The target was spore-associated protein A from Thermomonosporaceae, and the starting design was a 119-residue nanobody. All structures and binding effects described here were computed rather than measured, and may be mistaken.

Target sequence: MRKIKRGAAVLVGVAATATASMSMAGPASAESLAAANCGSGYTQRDYLYAGDSANVKIVLFRKGNSACVVTWKQGGSIDNNVEISAWVDAIPGPLVGDKGRYARYAGPVKVTGDCVNWGGSYGTYENYSKPC

Starting nanobody sequence: QVQLQESGGGLVQAGGSLRLSCAASGITISSLFAAWYRQTPGKQRERIAIILTGGSAFYVDSVKGRFTISRDDAKNTMYLQMNSLIPEDTAVYYCNLFNWDGTVRNEFWGRGTQVTVSS

Residues are numbered sequentially along each chain, not by an antibody scheme. The nanobody sat across several target strands and their adjoining loops. Its Phe33, in CDR1, rested on target Trp87, while CDR2 lay against target Trp87, Asn117, Glu126, Tyr128 and Pro131. CDR3 covered the target stretch from Leu95 to Lys99, and its Asp101 formed a salt bridge with target Lys3. In the framework, Arg47 formed a salt bridge with target Asp89, and Lys64 hydrogen-bonded to the backbone of target Cys132.

Each design made one substitution in the nanobody and was compared with the running best, initially the starting design.

## Design 1: position 102

The first substitution was glycine 102 to threonine, in CDR3, where the glycine's backbone hydrogen-bonded to the backbone of target Lys99. Computed binding went down sharply, and no reliable pose emerged. Glycine permits close approaches and backbone angles that a branched residue cannot easily match, so threonine may have disrupted this pairing.

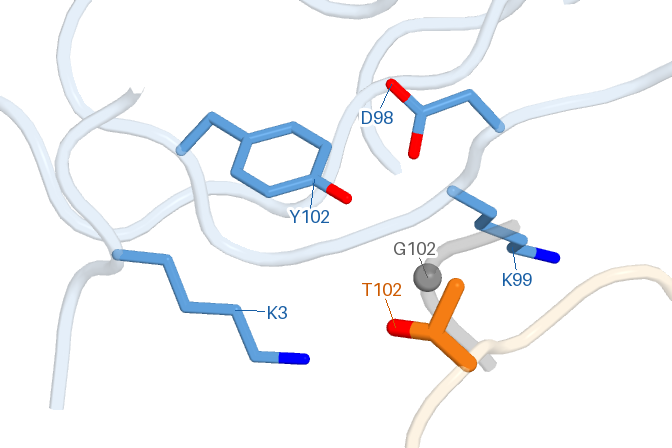
Glycine 102 to threonine, overlaid on the earlier pose near target Lys3, Asp98, Lys99 and Tyr102, with the old side chain gray, the new one orange and target residues blue. Here and below, any dashes link polar atoms that lie close in one sampled model; some don't hold up in repeat predictions, and the text doesn't count them.

## Design 2: position 56

Serine 56 in CDR2 packed against target Tyr128 and hydrogen-bonded to it. Changing serine 56 to aspartate left predicted binding about the same, and the substitution was not kept. Aspartate made both contacts too, suggesting that the site could accommodate a small charged group without profiting from it.

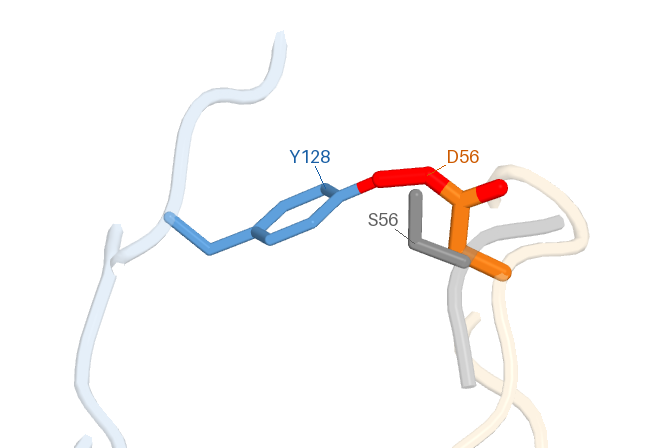
Serine 56 to aspartate, beside target Tyr128.

## Design 3: position 100

This design changed tryptophan 100 to leucine, replacing a CDR3 ring that lay against target Trp87, Leu95, Val96 and Gly97. By the model, it was much less likely to bind, and it could not be placed with confidence. Leucine is hydrophobic but lacks a flat face, which probably mattered for covering this stretch of the target.

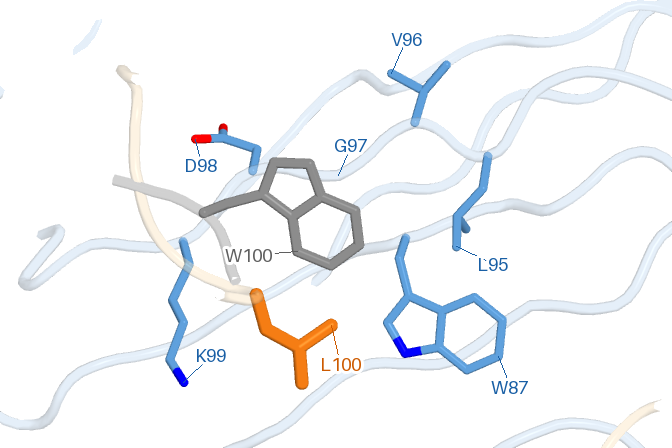
Tryptophan 100 to leucine, overlaid on the earlier pose near target Trp87 and Leu95 through Lys99.

## Design 4: position 53

The next substitution, threonine 53 to asparagine, replaced a CDR2 residue that hydrogen-bonded to target Glu126. Computed binding hardly moved, and threonine was retained. Asparagine only grazed target Lys99 and Glu126, so the original hydrogen bond appeared to contribute little.

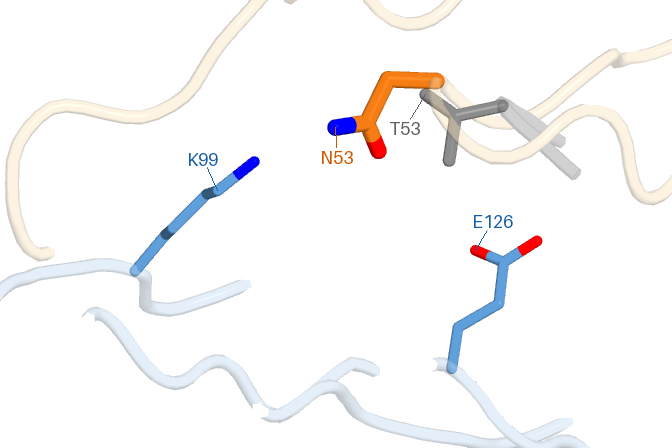
Threonine 53 to asparagine, near target Lys99 and Glu126.

## Design 5: position 52

Leucine 52 in CDR2 was seated against two target aromatics, Trp87 and Tyr128. Changing leucine 52 to glutamate was predicted to destabilize the complex severely, leaving no dependable pose. A carboxylate would probably have shed water between those rings with little compensation, and nearby target Glu126 may have repelled it.

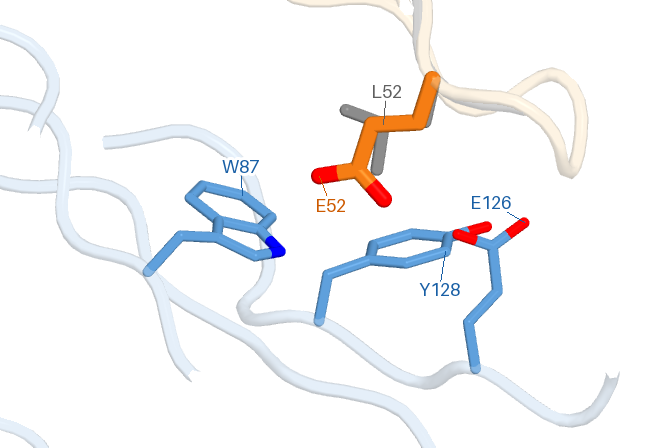
Leucine 52 to glutamate, overlaid on the earlier pose near target Trp87, Glu126 and Tyr128.

## Design 6: position 105

Here the substitution was arginine 105 to valine, at a CDR3 position that only brushed target Leu95. It was predicted to weaken binding greatly, and the model settled on no convincing arrangement. So light a contact did not explain the loss; arginine may have helped to hold the loop in shape.

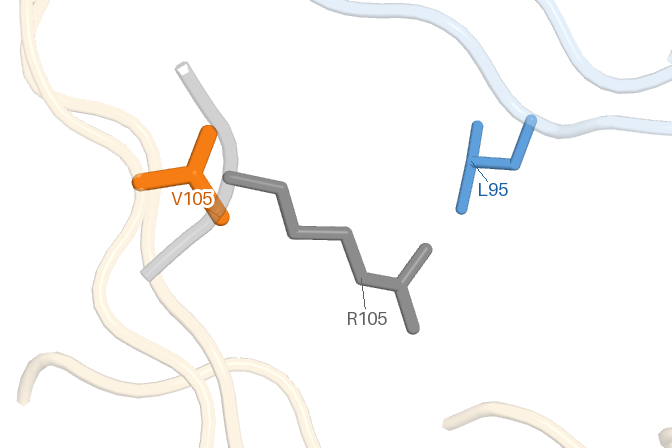
Arginine 105 to valine, overlaid on the earlier pose near target Leu95.

## Design 7: position 56

Changing serine 56 to alanine removed the hydroxyl from a residue that both packed on and hydrogen-bonded to target Tyr128. Computed binding went up, and this design became the running best.

Alanine kept the packing without the hydrogen bond. Elsewhere, the salt bridge between nanobody Asp101 and target Lys3 disappeared, so neither polar contact seemed essential. Serine and aspartate may each have paid about as much to shed water as their hydrogen bond returned, whereas a methyl group could rest on the ring without that cost.

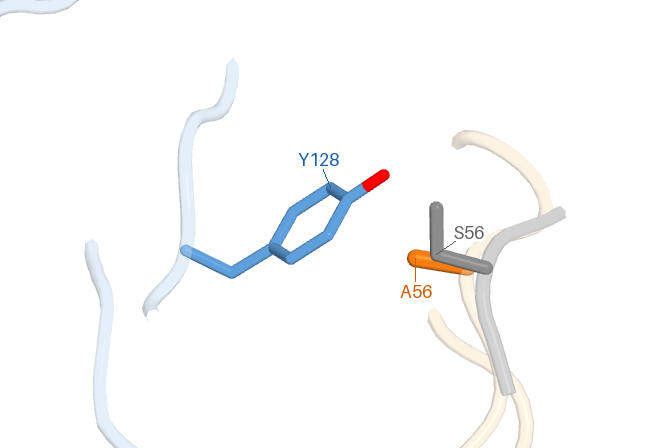
Serine 56 to alanine, beside target Tyr128.

## Design 8: position 105

With Ala56 carried forward, the next substitution was arginine 105 to isoleucine. The arginine still had only a glancing contact with target Leu95. The model rated this design far less likely to bind and gave it no trustworthy pose. Isoleucine and valine are both nonpolar and branched near the backbone, so the loop may have needed arginine's flexibility, reach or polar tip.

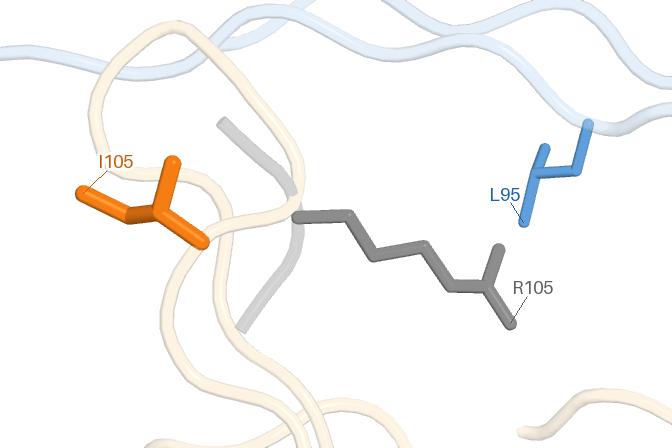
Arginine 105 to isoleucine, near target Leu95.

## Design 9: position 100

The change of tryptophan 100 to leucine was repeated in the Ala56 background, where the ring covered target Leu95, Val96 and Gly97. Computed binding again fell steeply, with the nanobody's placement uncertain. The agreement between backgrounds suggested that hydrophobicity alone was insufficient here.

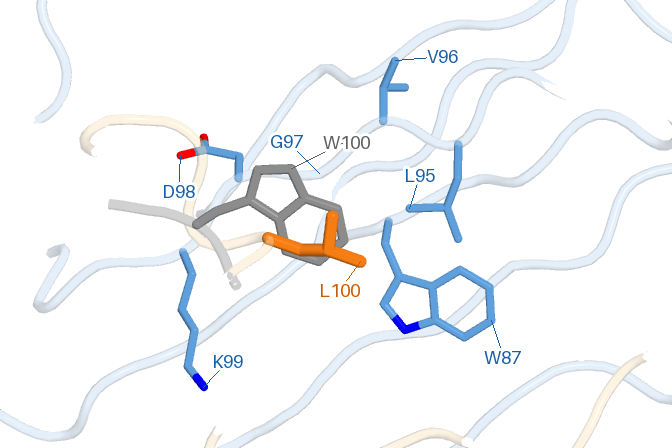
Tryptophan 100 to leucine, overlaid on the earlier pose near target Trp87 and Leu95 through Lys99.

## Design 10: position 98

Phenylalanine 98 in CDR3 packed against target Leu95. Enlarging phenylalanine 98 to tryptophan was predicted to destabilize the complex greatly, and no reliable pose was found. The double ring, with its polar nitrogen, may have fitted poorly in a space suited to a plain phenyl group.

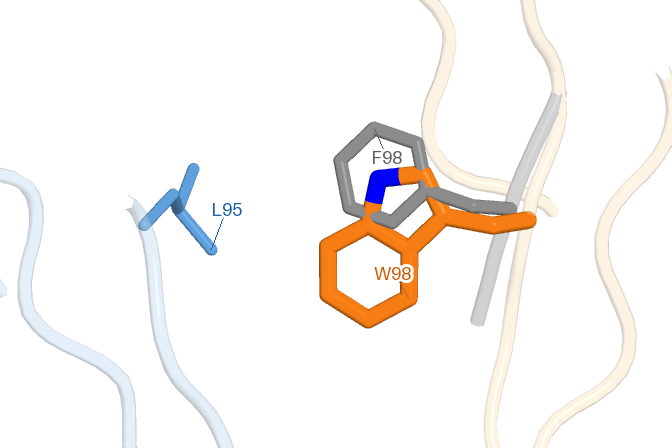
Phenylalanine 98 to tryptophan, overlaid on the earlier pose near target Leu95.

## Design 11: position 98

Changing phenylalanine 98 to histidine put a smaller, more polar ring in place of the one touching target Leu95. Predicted binding weakened substantially.

The pose shifted, and histidine held no consistent contact with the target. Nanobody Phe33 left target Trp87, and nanobody Leu52 and Phe58 both left target Tyr128. Together with the tryptophan result, this suggested that position 98 needed a nonpolar ring of the right size, and that it helped to set the whole pose.

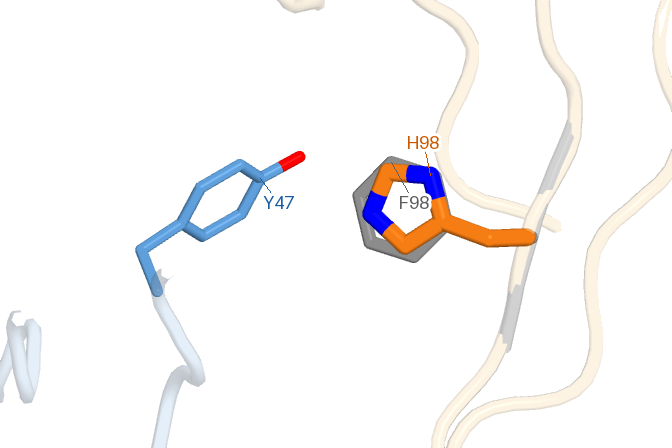
Phenylalanine 98 to histidine, near target Tyr47, with the earlier nanobody overlaid on the new pose.

## Design 12: position 52

The substitution of leucine 52 to glutamate was also repeated with Ala56 present, the leucine still lying against target Trp87 and Tyr128. Once more the design was much less likely to bind, by the model, and lacked a credible pose. The cost of burying a charge against aromatic rings remained the likely cause.

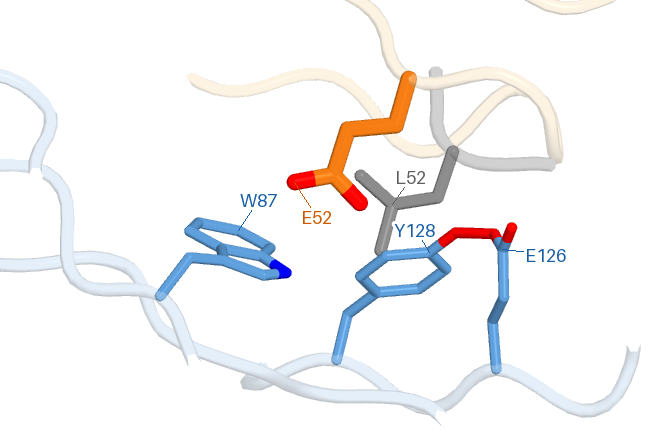
Leucine 52 to glutamate, near target Trp87, Glu126 and Tyr128.

## Design 13: position 53

This design changed threonine 53 to aspartate, placing an acid where the threonine had hydrogen-bonded to target Glu126. A large drop in computed binding followed.

Aspartate formed a salt bridge with target Lys99, and nanobody Ala57 and Phe58 gained contacts with target Lys130. However, three packing contacts were lost: nanobody Phe33 with target Trp87, Leu52 with target Tyr128, and Phe58 with target Pro131. Since neutral asparagine had been tolerated, the charge was the likely problem, perhaps through repulsion from Glu126.

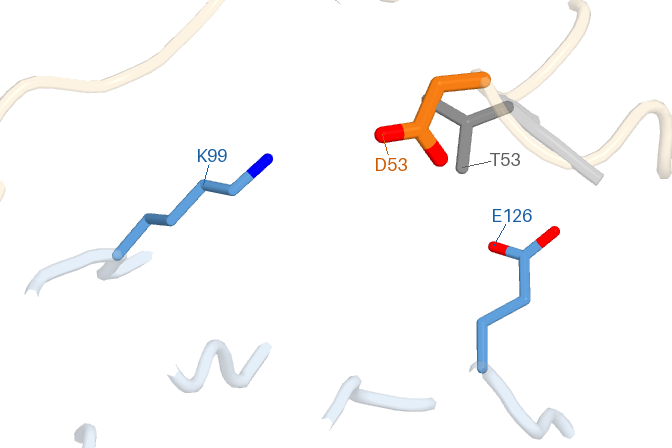
Threonine 53 to aspartate, near target Lys99 and Glu126.

## Design 14: position 100

Changing tryptophan 100 to phenylalanine reduced the side chain over target Leu95, Val96 and Gly97 to a single ring. The substitution was predicted to strengthen binding, and the design, now carrying Ala56 and Phe100, became the running best.

Phenylalanine kept all three contacts. Nanobody Ile50 now packed on target Leu95, Val60 on target Pro92, and Phe58 on target Lys130, while Leu52 lost target Tyr128 and Phe58 lost target Pro131. The smaller ring probably preserved the flat face that leucine lacked while letting the nanobody settle closer to the target's Pro92 to Leu95 loop.

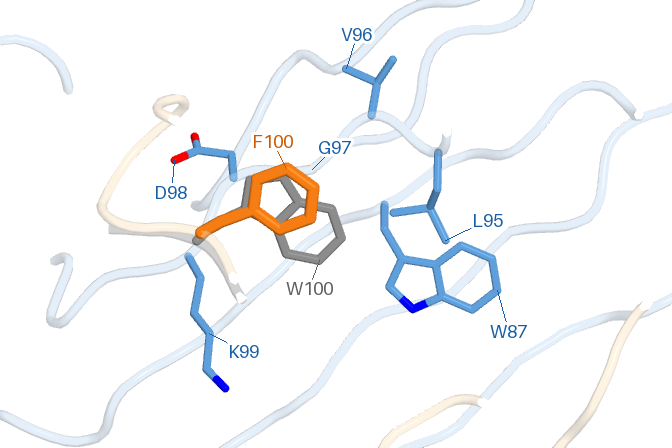
Tryptophan 100 to phenylalanine, near target Trp87 and Leu95 through Lys99.

## Design 15: position 103

Threonine 103 in CDR3 rested against target Asp98. Changing threonine 103 to lysine made no clear difference to predicted binding and was not carried forward. Lysine packed on target Asp98 and Gly107 and hydrogen-bonded to the backbone of target Pro108. The cost of restraining a long, flexible side chain may have offset these added contacts.

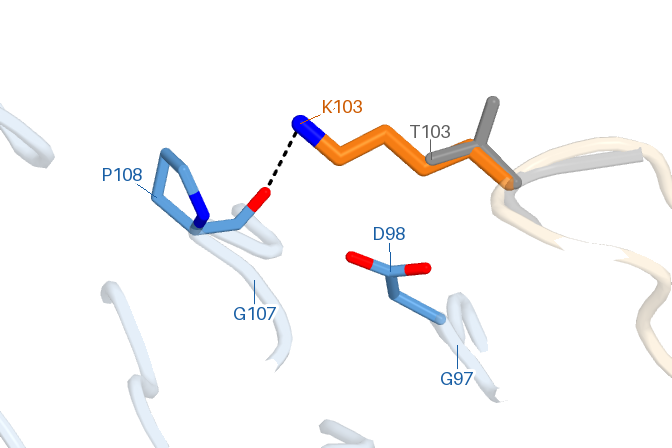
Threonine 103 to lysine, near target Gly97, Asp98, Gly107 and Pro108.

## Design 16: position 99

The substitution of asparagine 99 to tyrosine altered a CDR3 residue with no persistent target contact. The design was about as likely to bind as the running best, by the model, and was set aside. Tyrosine did not engage the target either, which probably explained the tolerance. Elsewhere, nanobody Leu52 regained target Tyr128, and Phe58 moved from target Lys130 back to Pro131.

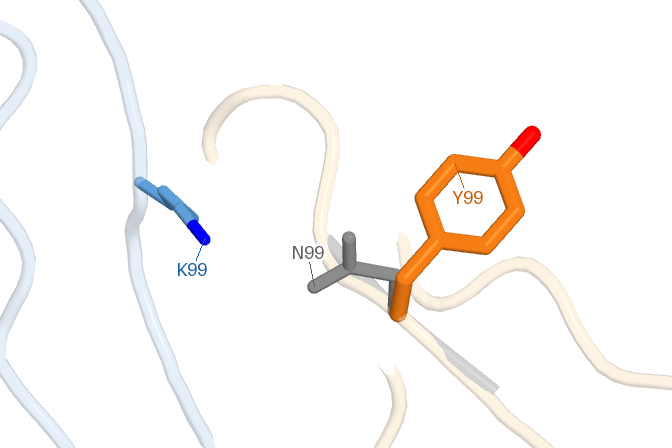
Asparagine 99 to tyrosine, near target Lys99.

## Design 17: position 54

Glycine 54 in CDR2 hydrogen-bonded through its backbone to target Glu126. Changing glycine 54 to asparagine left computed binding essentially level, and the running best stood. Asparagine made only faint contact with target Glu126 and Tyr128, while nanobody Arg47 gained packing on target Pro92. Asparagine can adopt many of glycine's turn conformations, which may explain why it was accepted.

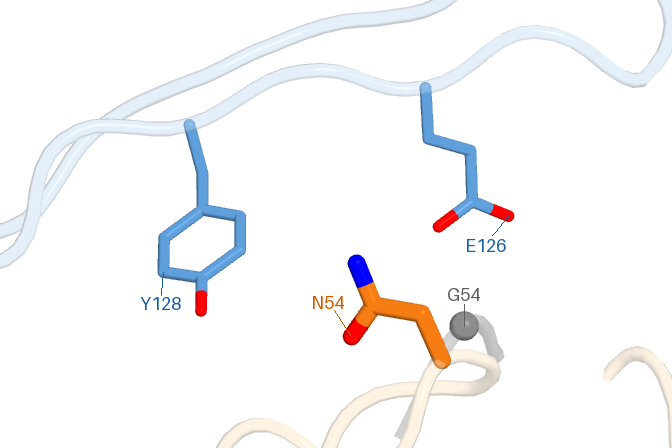
Glycine 54 to asparagine, near target Glu126 and Tyr128.

## The resulting design

The best design overall was design 14, which combined serine 56 to alanine with tryptophan 100 to phenylalanine. It was predicted to bind far more strongly than the starting design, and its interface was modelled with confidence.

Final nanobody sequence: QVQLQESGGGLVQAGGSLRLSCAASGITISSLFAAWYRQTPGKQRERIAIILTGGAAFYVDSVKGRFTISRDDAKNTMYLQMNSLIPEDTAVYYCNLFNFDGTVRNEFWGRGTQVTVSS

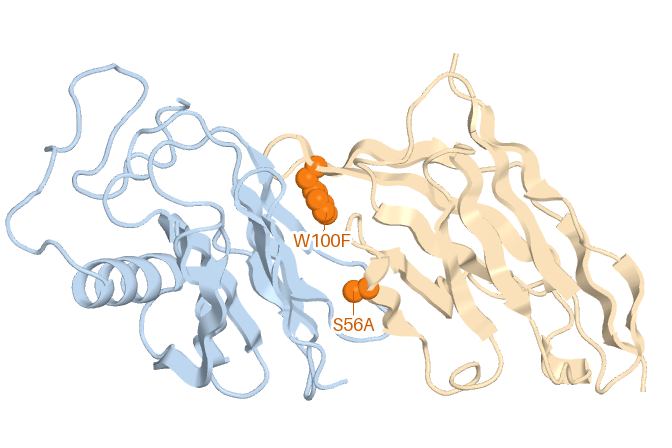
The whole final complex, with the target pale blue, the nanobody pale orange and the side chains that differ from the start as orange spheres.

## What the target favors

The predictions favored nonpolar packing on two target patches. Around target Leu95 sat nanobody Phe33, Ile50, Phe98 and Phe100. Phenylalanine was the best residue tried at both 98 and 100, the latter needing an aromatic face over target Leu95 to Gly97. On the second patch, nanobody Leu52 and Phe58 met target Trp87 and Ala56 met target Tyr128, with a hydrophobic side chain preferred at 52 and a small nonpolar one at 56.

In CDR3, the predictions also favored keeping Gly102, paired with the backbone of target Lys99, and Arg105, which in the final model hydrogen-bonded to the backbone of target Leu95. The framework contacts of Arg47 with target Asp89 and Lys64 with target Cys132 were present in both the starting and final designs but went untested. Nanobody positions 53 and 54 tolerated asparagine, 99 tyrosine and 103 lysine, all without predicted gain.

The changes to avoid in the nanobody were acids at 52 or 53, tryptophan or histidine at 98, leucine at 100, and residues branched near the backbone at 102 or 105. Throughout, the predictions rewarded well-fitted packing more than added hydrogen bonds or salt bridges.